# Mutating a helical minibinder against NifB

NifB is a bacterial protein that helps build the FeMo cofactor of nitrogenase. The target here may be a single domain of it, and the binding site spanned an alanine-rich helix, an adjacent strand, and a patch of helices and loop containing prolines and a tryptophan.

Target sequence: MKVAFATQDLRRVDAHFGWAKNIAIYDVAPSGHVFLKAVEFEGDLKEDGDDDKLAPKIEAIKDCAILYVAAIGGAGAARVVANNIHPIKVNKPENILALLEKLERVLKGTPPPWLRKALAKDQRRTFEFDE

Starting binder, 73 residues: DNEMSEEEMDKFFEKLFDLEDAFMNGESLEKVRRKVKEIMDEISKIVPENSKDYKNFKNFAENMIEISKEFNQ

This is the structural model for those sequences.
């Protein structure tokens, strides 16, 4: 599954989603993690709730299951959640590698239902209301 | 189609993020569920339960509980 990190230095989750210099994207599996890419953005000091300014960041993470941020505004959070991405806010800068190791441990165990859905990318729906 | 103001949206997401942090730091599941219910009841006074804003908050809160259980160790 893919996981995104809002980061200034590509090492720690230390950025507000709206103003992040970088979004680092990793693929995470029970067997380990792989760095996929870092998407760079110009720092944007305007925070006026314009969805067009968030659109490039949403597009960059649209296939991710999780987004780690140091901060995110409510409009940004709503947009992320609406795209089936779960935002996690860290209260202090966290090492990306430490978070990846934690995720690997969860995936090696019995992952919760939402993580299993993210791994399987199940697009099919069985309509069994009459059961 | 009642929409929540940007200030109200910030307020409620901040409450839920604070609750997520508390849960990850050892707060009991029972207390977290009670606070989620209180927050969702407040939201329901502002927007209908069939609104997209209400549904987004509900989905986030349910996912928060599911995810944070795995990191509560």
């Amino acid at each position: 599954m893919k996981v995104a990190f809002a980061t200034q230095d590509l090492r720690r989750v230390d950025a507000h989603f709206g103003w992040a210099k970088n979004i680092a994207i990793y693929d995470v599996a029970p067997s380990g993690h792989v760095f996929l890419k870092a998407v760079e953005f110009e720092g944007d000091l305007k925070e006026d709730g314009d969805d067009d300014k968030l659109a490039p960041k949403i597009e960059a993470i649209k296939d991710c299951a999780i987004l780690y941020v140091a901060a995110i505004g409510g409009a940004g959070a709503a947009r992320v959640v609406a795209n089936n991405i779960h935002p996690i806010k860290v209260n202090k800068p966290e090492n990306i590698l430490a978070l990846l190791e934690k995720l690997e441990r969860v995936l090696k165990g019995t992952p919760p239902p939402w993580l299993r859905k993210a791994l399987a990318k199940d697009q099919r729906r069985t309509f069994e209301f009459d059961e | 189609d009642n929409e929540m103001s940007e200030e109200e949206m910030d307020k409620f997401f901040e409450k839920l993020f604070d609750l997520e942090d508390a849960f990850m730091n050892g707060e009991s599941l029972e207390k977290v569920r009670r606070k989620v219910k209180e927050i969702m009841d407040e939201i329901s006074k502002i927007v209908p339960e069939n609104s997209k804003d209400y549904k987004n908050f509900k989905n986030f809160a349910e996912n928060m509980i599911e995810i944070s259980k795995e990191f509560n160790q």

Every structure and effect on binding below came from a prediction model, so each is a plausible guess rather than a measurement.

On the starting binder's first helix, Met9, Asp10 and Phe13 met the target helix running from Gly74 to Val81, while Phe17, Glu20 and Asp21 reached the target's His86 to Asn91 stretch. On the binder's third helix, Phe60 lay against target Val81, His86 and Pro87, and Glu66, Ile67, Glu70 and Phe71 covered the target patch around Val106, Pro112 and Trp114. Each variant was made from the best design so far, called the parent, and compared with it.

## The two contact helices

Mutating asparagine 59 to glutamate and methionine 64 to asparagine sharply decreased predicted affinity. Binder Glu59 gained a salt bridge to target Lys117, and position 64 still only grazed target His86, but hydrogen bonds to target His86 and Trp114 disappeared elsewhere. Losing a hydrophobic methionine may have disturbed the binder's own packing, though neither mutation was tested alone.

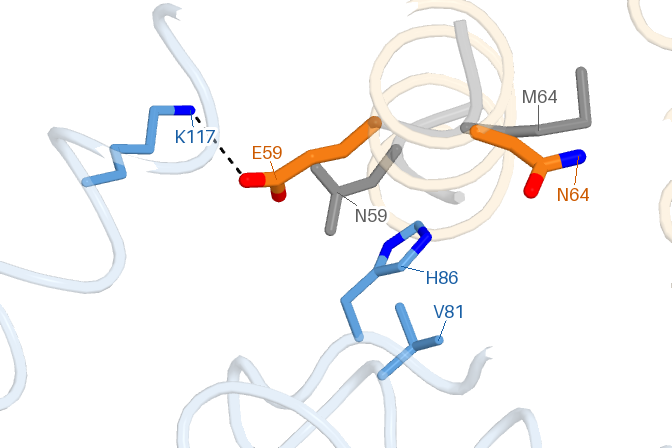
Asparagine 59 to glutamate and methionine 64 to asparagine, with old side chains gray, new ones orange, and target Val81, His86 and Lys117 blue. Only one of the repeated predictions is pictured each time, with dashes for its possible hydrogen bonds; only those that persist from model to model count as bonds in the text.

Aspartate 10 to asparagine, paired with glutamate 70 to leucine, left predicted affinity about the same. Binder Asn10 kept the hydrogen bond to the backbone of target Gly74. Leucine added target Pro111 to the existing contacts with Val106 and Pro112, but the extra nonpolar packing brought no evident net benefit.

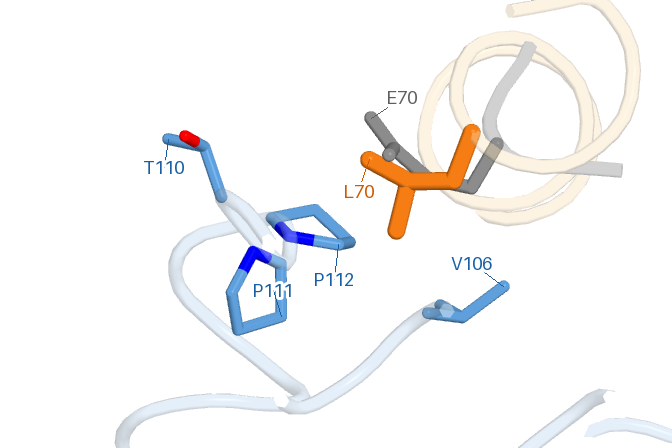
Glutamate 70 to leucine, beside target Val106, Thr110, Pro111 and Pro112.

Changing phenylalanine 13 to leucine and isoleucine 67 to threonine was computed to be very unfavorable. Binder Leu13 lost the ring's contacts with target Ala78 and Val81, and the small, polar Thr67 scarcely reached target His86 and Trp114. Packing thinned on both helices, so either mutation could have been responsible.

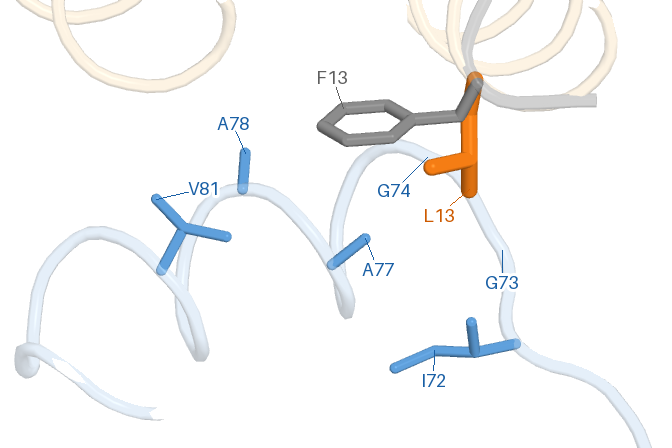
Phenylalanine 13 to leucine, with target Gly74, Ala77, Ala78 and Val81.

With glutamate 66 changed to alanine and glutamate 70 to aspartate, predicted affinity hardly moved. Binder Ala66 rested on target Pro112 and gave up a hydrogen bond to the Trp114 backbone, while the shorter Asp70 retained only target Val106. Neither glutamate appeared essential.

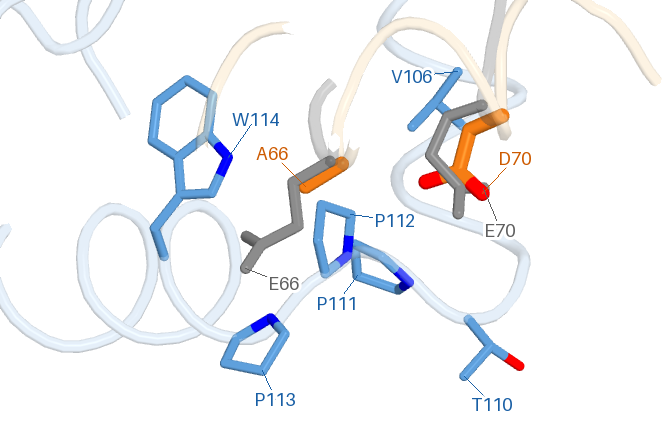
Glutamate 66 to alanine and glutamate 70 to aspartate, near target Val106, Pro112 and Trp114.

Phenylalanine 13 to methionine, together with aspartate 18 to threonine, decreased predicted affinity. Binder Met13 covered target Gly74, Ala77 and Ala78 but missed Val81, and position 18 lost its faint contact with target Lys89. Like leucine, methionine may have been a poor substitute for a broad ring lying across small residues.

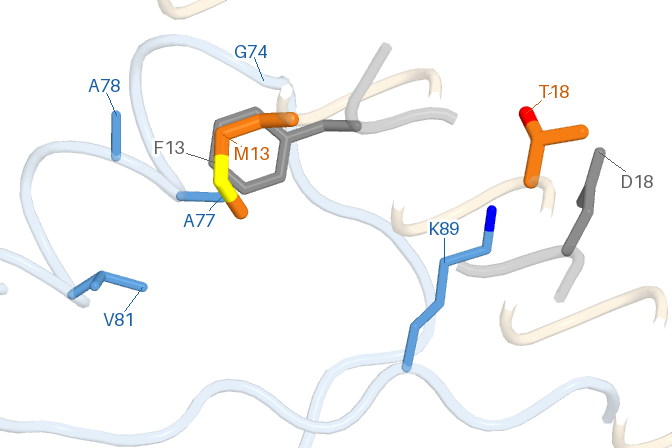
Phenylalanine 13 to methionine and aspartate 18 to threonine, with target Gly74, Ala77, Ala78, Val81 and Lys89.

## The proline-rich loop and the strand

On its own, glutamate 70 to lysine was computed to be favorable. The lysine kept the packing against target Val106 and Pro112 and added a hydrogen bond to the backbone of Thr110. Its long carbon chain ends in an amine that can donate to a backbone carbonyl, which glutamate cannot do, and this plausibly explained the gain. Nearby, the hydrogen bond between binder Glu66 and target Trp114 gave way to one from the backbone of binder Asn63. This variant became the parent.

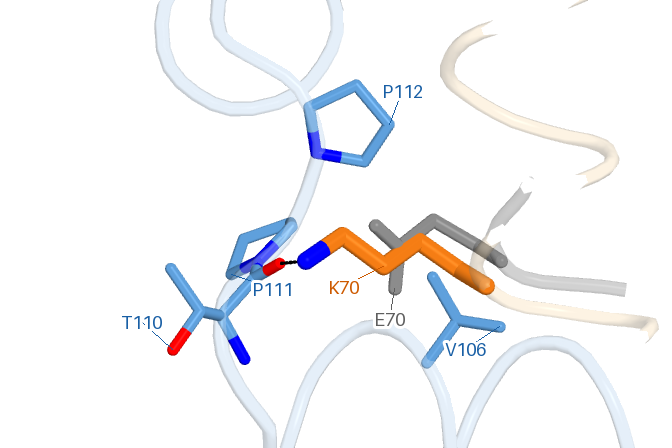
Glutamate 70 to lysine, beside target Val106, Thr110, Pro111 and Pro112.

Mutating glutamate 20 to tyrosine caused a large decrease in predicted affinity. The glutamate had hydrogen-bonded to target His86, whereas the variant could not be placed on the target with confidence. A bulky ring may not have fitted beside the strand, but there were no reliable contacts to check.

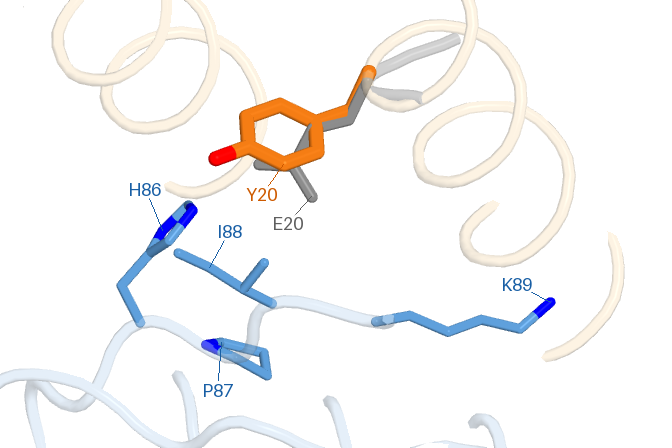
Glutamate 20 to tyrosine, overlaid on the parent's pose, with target His86, Pro87, Ile88 and Lys89.

Isoleucine 67 to leucine and phenylalanine 71 to leucine together increased predicted affinity. Binder Leu67 stayed on target Trp114 but left Pro112. Binder Leu71 kept target Lys102 and Val106, lost Leu103, and hydrogen-bonded through its own backbone to target Arg105. The leucines may have let the helix end settle more comfortably, although the contacts gave no clear explanation. Both were carried forward.

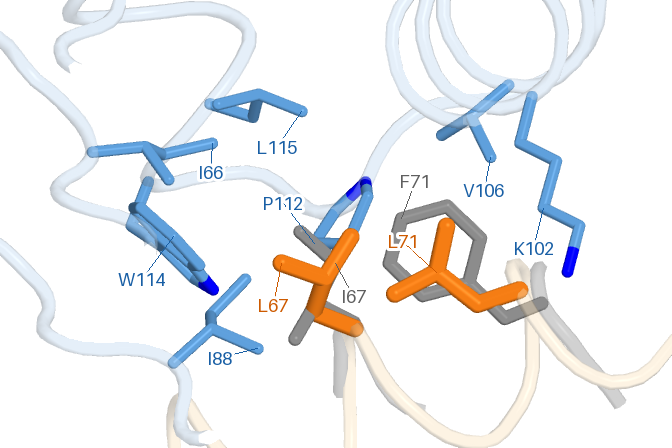
Isoleucine 67 to leucine and phenylalanine 71 to leucine, among target Lys102, Val106, Pro112 and Trp114.

The combination of glutamate 66 to proline and glutamine 73 to phenylalanine was computed to be strongly unfavorable. Binder Pro66 still touched target Pro112, and Phe73 replaced a backbone hydrogen bond to target Arg105 with packing. Proline lacks the amide hydrogen that a helix needs, so strain in the third helix was a possible cause.

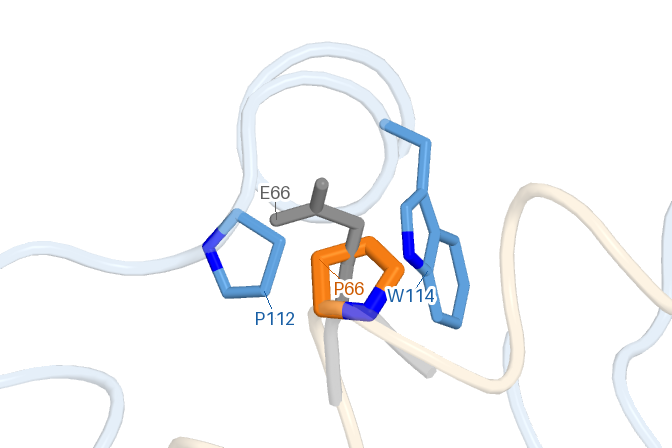
Glutamate 66 to proline, next to target Pro112 and Trp114.

Aspartate 21 to glutamine made little difference to predicted affinity. The glutamine still leaned on target Asn91 but no longer hydrogen-bonded to it, suggesting that this bond contributed little. The parent kept its aspartate.

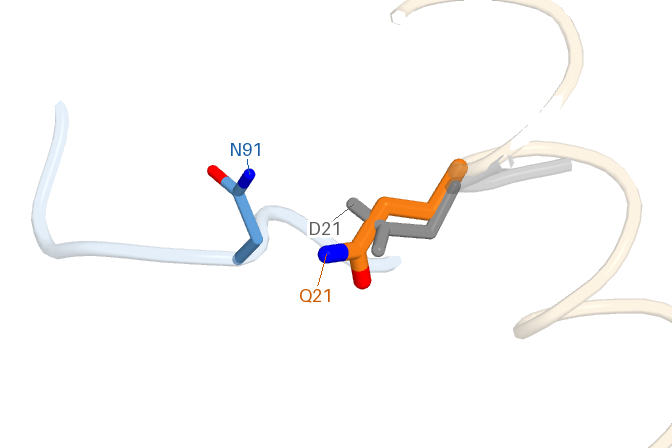
Aspartate 21 to glutamine, with target Asn91.

When aspartate 10 was mutated to leucine and lysine 70 to tyrosine, predicted affinity decreased steeply. Binder Leu10 lay against target Gly73 and Gly74 without the hydrogen bond to the Gly74 backbone. Binder Tyr70 preserved the lysine's contacts, including the bond to target Thr110, but neighboring Leu71 came off target Val106. The cost could have come from covering a backbone group without a polar partner, from crowding by the ring, or from both.

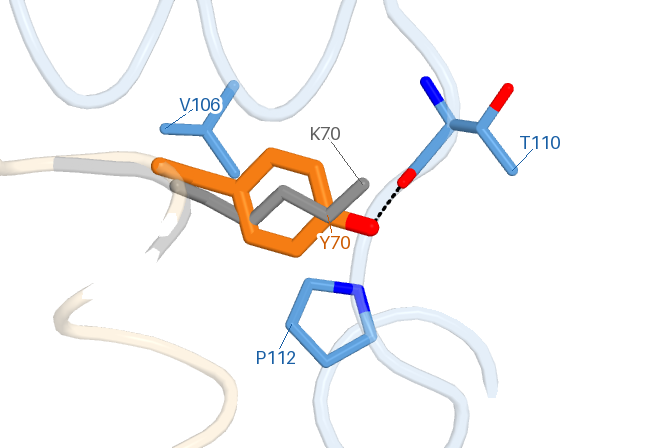
Lysine 70 to tyrosine, beside target Val106, Thr110 and Pro112.

## Around target Asn84, His86 and Trp114

Asparagine 63 to arginine, combined with glutamate 66 to alanine, was computed to be favorable. The asparagine had contacted only target Trp114. Arginine kept that packing and backbone hydrogen bond, and also lay against target His86 and hydrogen-bonded to Asn84, while binder Ala66 remained on target Pro112. Arginine's length and flat, polar tip seemed well suited to spanning these residues, though the gain belonged to the pair. Both mutations entered the parent.

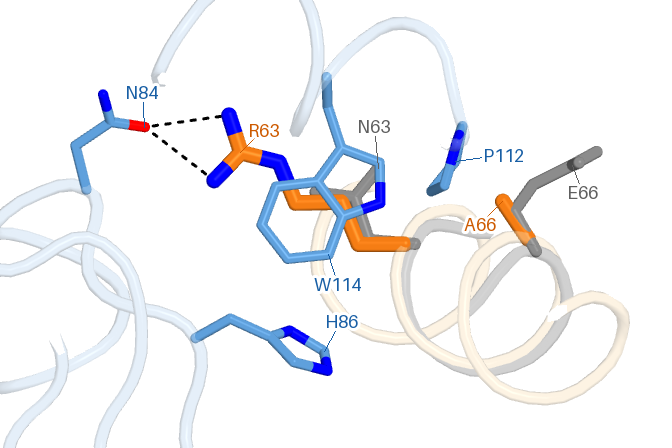
Asparagine 63 to arginine and glutamate 66 to alanine, with target Asn84, His86, Pro112 and Trp114.

Isoleucine 39 to valine plus lysine 52 to arginine left predicted affinity essentially unchanged. Position 39, on the binder's second helix, had no stable target contact with either side chain. Binder Lys52 had merely brushed target Ala82, and the arginine found no lasting partner.

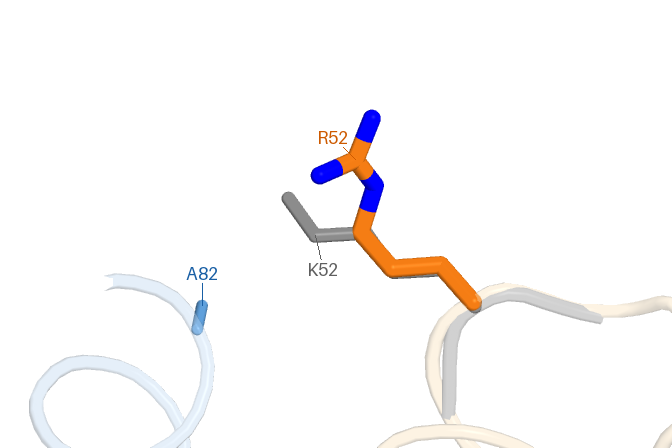
Lysine 52 to arginine, near target Ala82.

Mutating phenylalanine 17 to aspartate and arginine 63 to methionine greatly decreased predicted affinity, and no dependable binding pose emerged. Binder Phe17 had sat among target Ile72, Pro87 and Lys89, where a short, charged side chain would presumably replace its packing poorly. The arginine's hydrogen-bonding tip was removed too, so the two effects could not be separated.

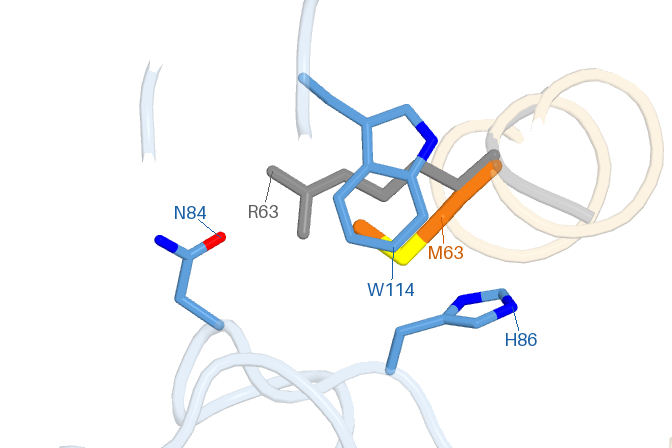
Arginine 63 to methionine, overlaid on the parent's pose, with target Asn84, His86 and Trp114.

Tested alone, lysine 52 to arginine was computed to be about neutral. The glancing contact with target Ala82 vanished again, consistent with a position at the margin of the interface.

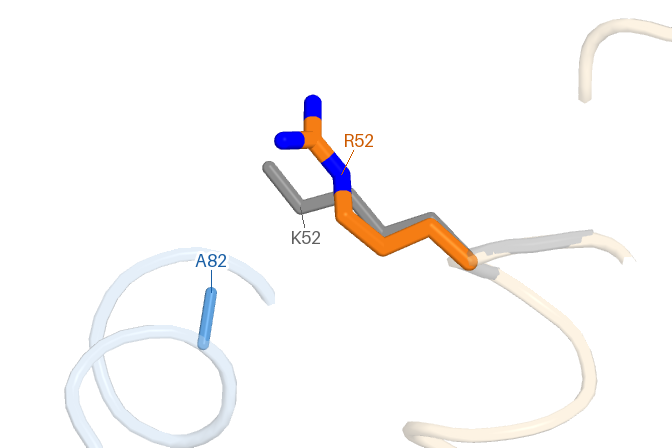
Lysine 52 to arginine, shown with target Ala82.

Arginine 63 to methionine, by itself, was computed to be highly unfavorable. Methionine still covered target His86 and Trp114, but the side-chain hydrogen bond to target Asn84 and the bond from the binder's backbone to Trp114 were gone. This isolated the importance of binder Arg63 and suggested that packing without those polar contacts was not enough.

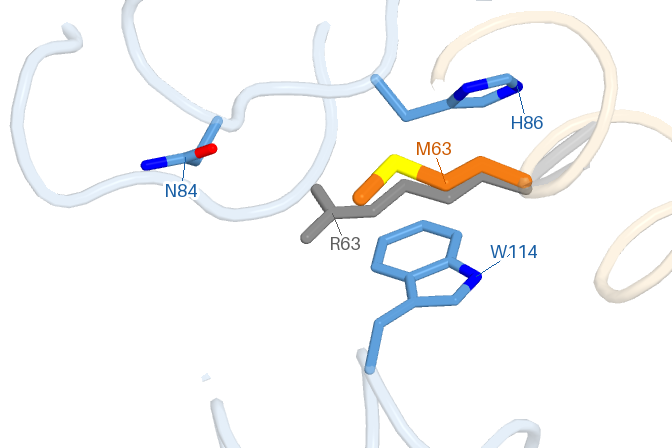
Arginine 63 to methionine, beside target Asn84, His86 and Trp114.

## The first helix and the interface edges

Phenylalanine 13 to leucine with aspartate 21 to tyrosine produced a large decrease in predicted affinity. Of the target helix residues that the ring had covered, binder Leu13 held only Ala77, and binder Phe60 also slipped off target Val81. Binder Tyr21 touched target Asn91 without a hydrogen bond. A new salt bridge from binder Glu14 to target Lys89 did not compensate. Lost packing at position 13 was again a likely contributor, though tyrosine's bulk may also have mattered.

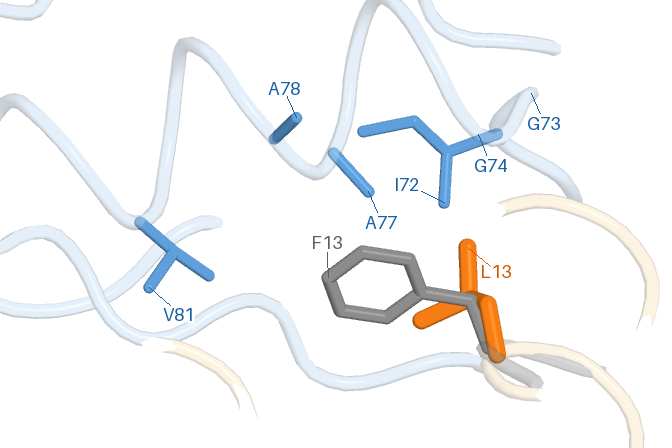
Phenylalanine 13 to leucine, against target Gly74, Ala77, Ala78 and Val81.

After mutation of glutamate 20 to glutamine, predicted affinity stayed roughly level. In this parent the glutamate only skimmed target Ile88 and Lys89, whereas glutamine hydrogen-bonded to the Lys89 backbone. The new bond may simply have replaced one to water.

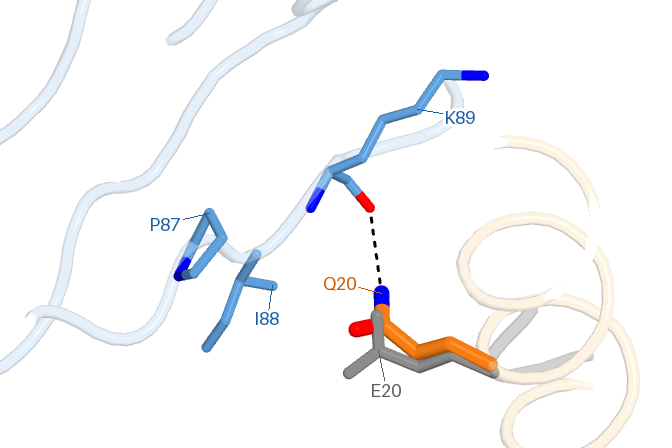
Glutamate 20 to glutamine, with target Pro87, Ile88 and Lys89.

Changing aspartate 21 to asparagine and lysine 70 to leucine decreased predicted affinity. Binder Asn21 stayed against target Asn91 but lost the hydrogen bond, and Leu70 kept target Val106 and Pro112 but let go of Thr110. Since glutamine at position 21 had shed the same bond with little effect, losing the lysine was the likelier cause.

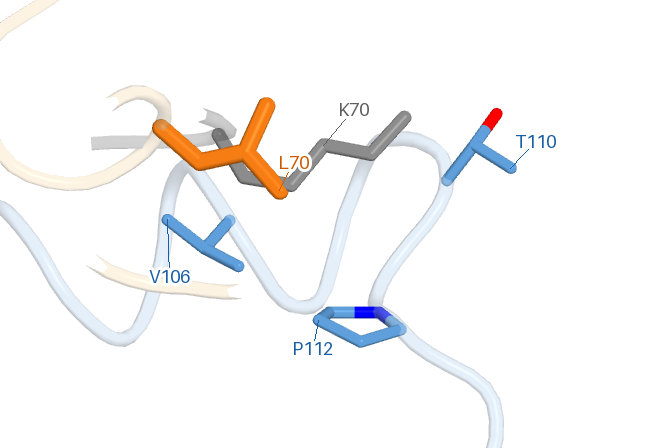
Lysine 70 to leucine, beside target Val106, Thr110 and Pro112.

## The whole interface

The best design carried asparagine 63 to arginine, glutamate 66 to alanine, isoleucine 67 to leucine, glutamate 70 to lysine and phenylalanine 71 to leucine, all on the third helix. Its predicted affinity was far higher than the starting binder's, and its interface was modelled with confidence.

Final sequence: DNEMSEEEMDKFFEKLFDLEDAFMNGESLEKVRRKVKEIMDEISKIVPENSKDYKNFKNFAERMIALSKKLNQ

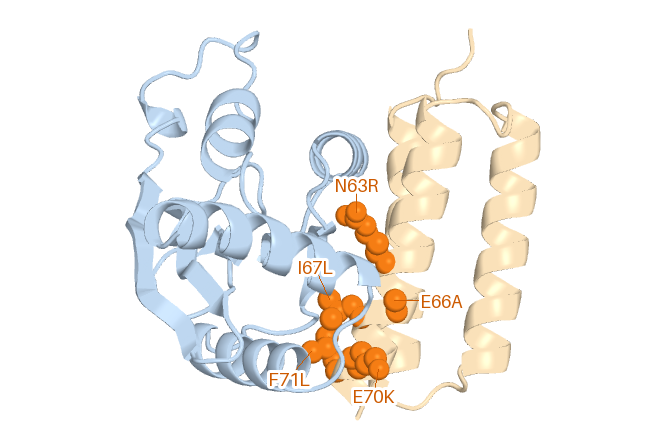
The final complex, with the target pale blue, the binder pale orange, and side chains that differ from the start as orange spheres.

On the binder's first helix, the predictions favored keeping aromatic rings: Phe13 across the target's glycine and alanine surface to Val81, and Phe17 against target Ile72, Pro87 and Lys89. They also favored a small polar residue at position 10 to meet the target's Gly74 backbone, although all three preferences rested on paired mutations.

On the third helix, where Phe60 was never varied, the predictions favored long side chains that both pack and donate hydrogen bonds: Arg63 reaching target Asn84, and Lys70 reaching the backbone of target Thr110. Leucines at binder positions 67 and 71 suited the target patch around Val106 and Trp114, and alanine sufficed at 66. Binder positions 20 and 21 each tolerated glutamine.

The predictions argued most directly against tyrosine at binder position 20 and methionine at 63. With less certainty, they also disfavored proline at 66, replacing Phe13 or Phe17, and trading the hydrogen bonds of Asp10 or Lys70 for nonpolar contact alone.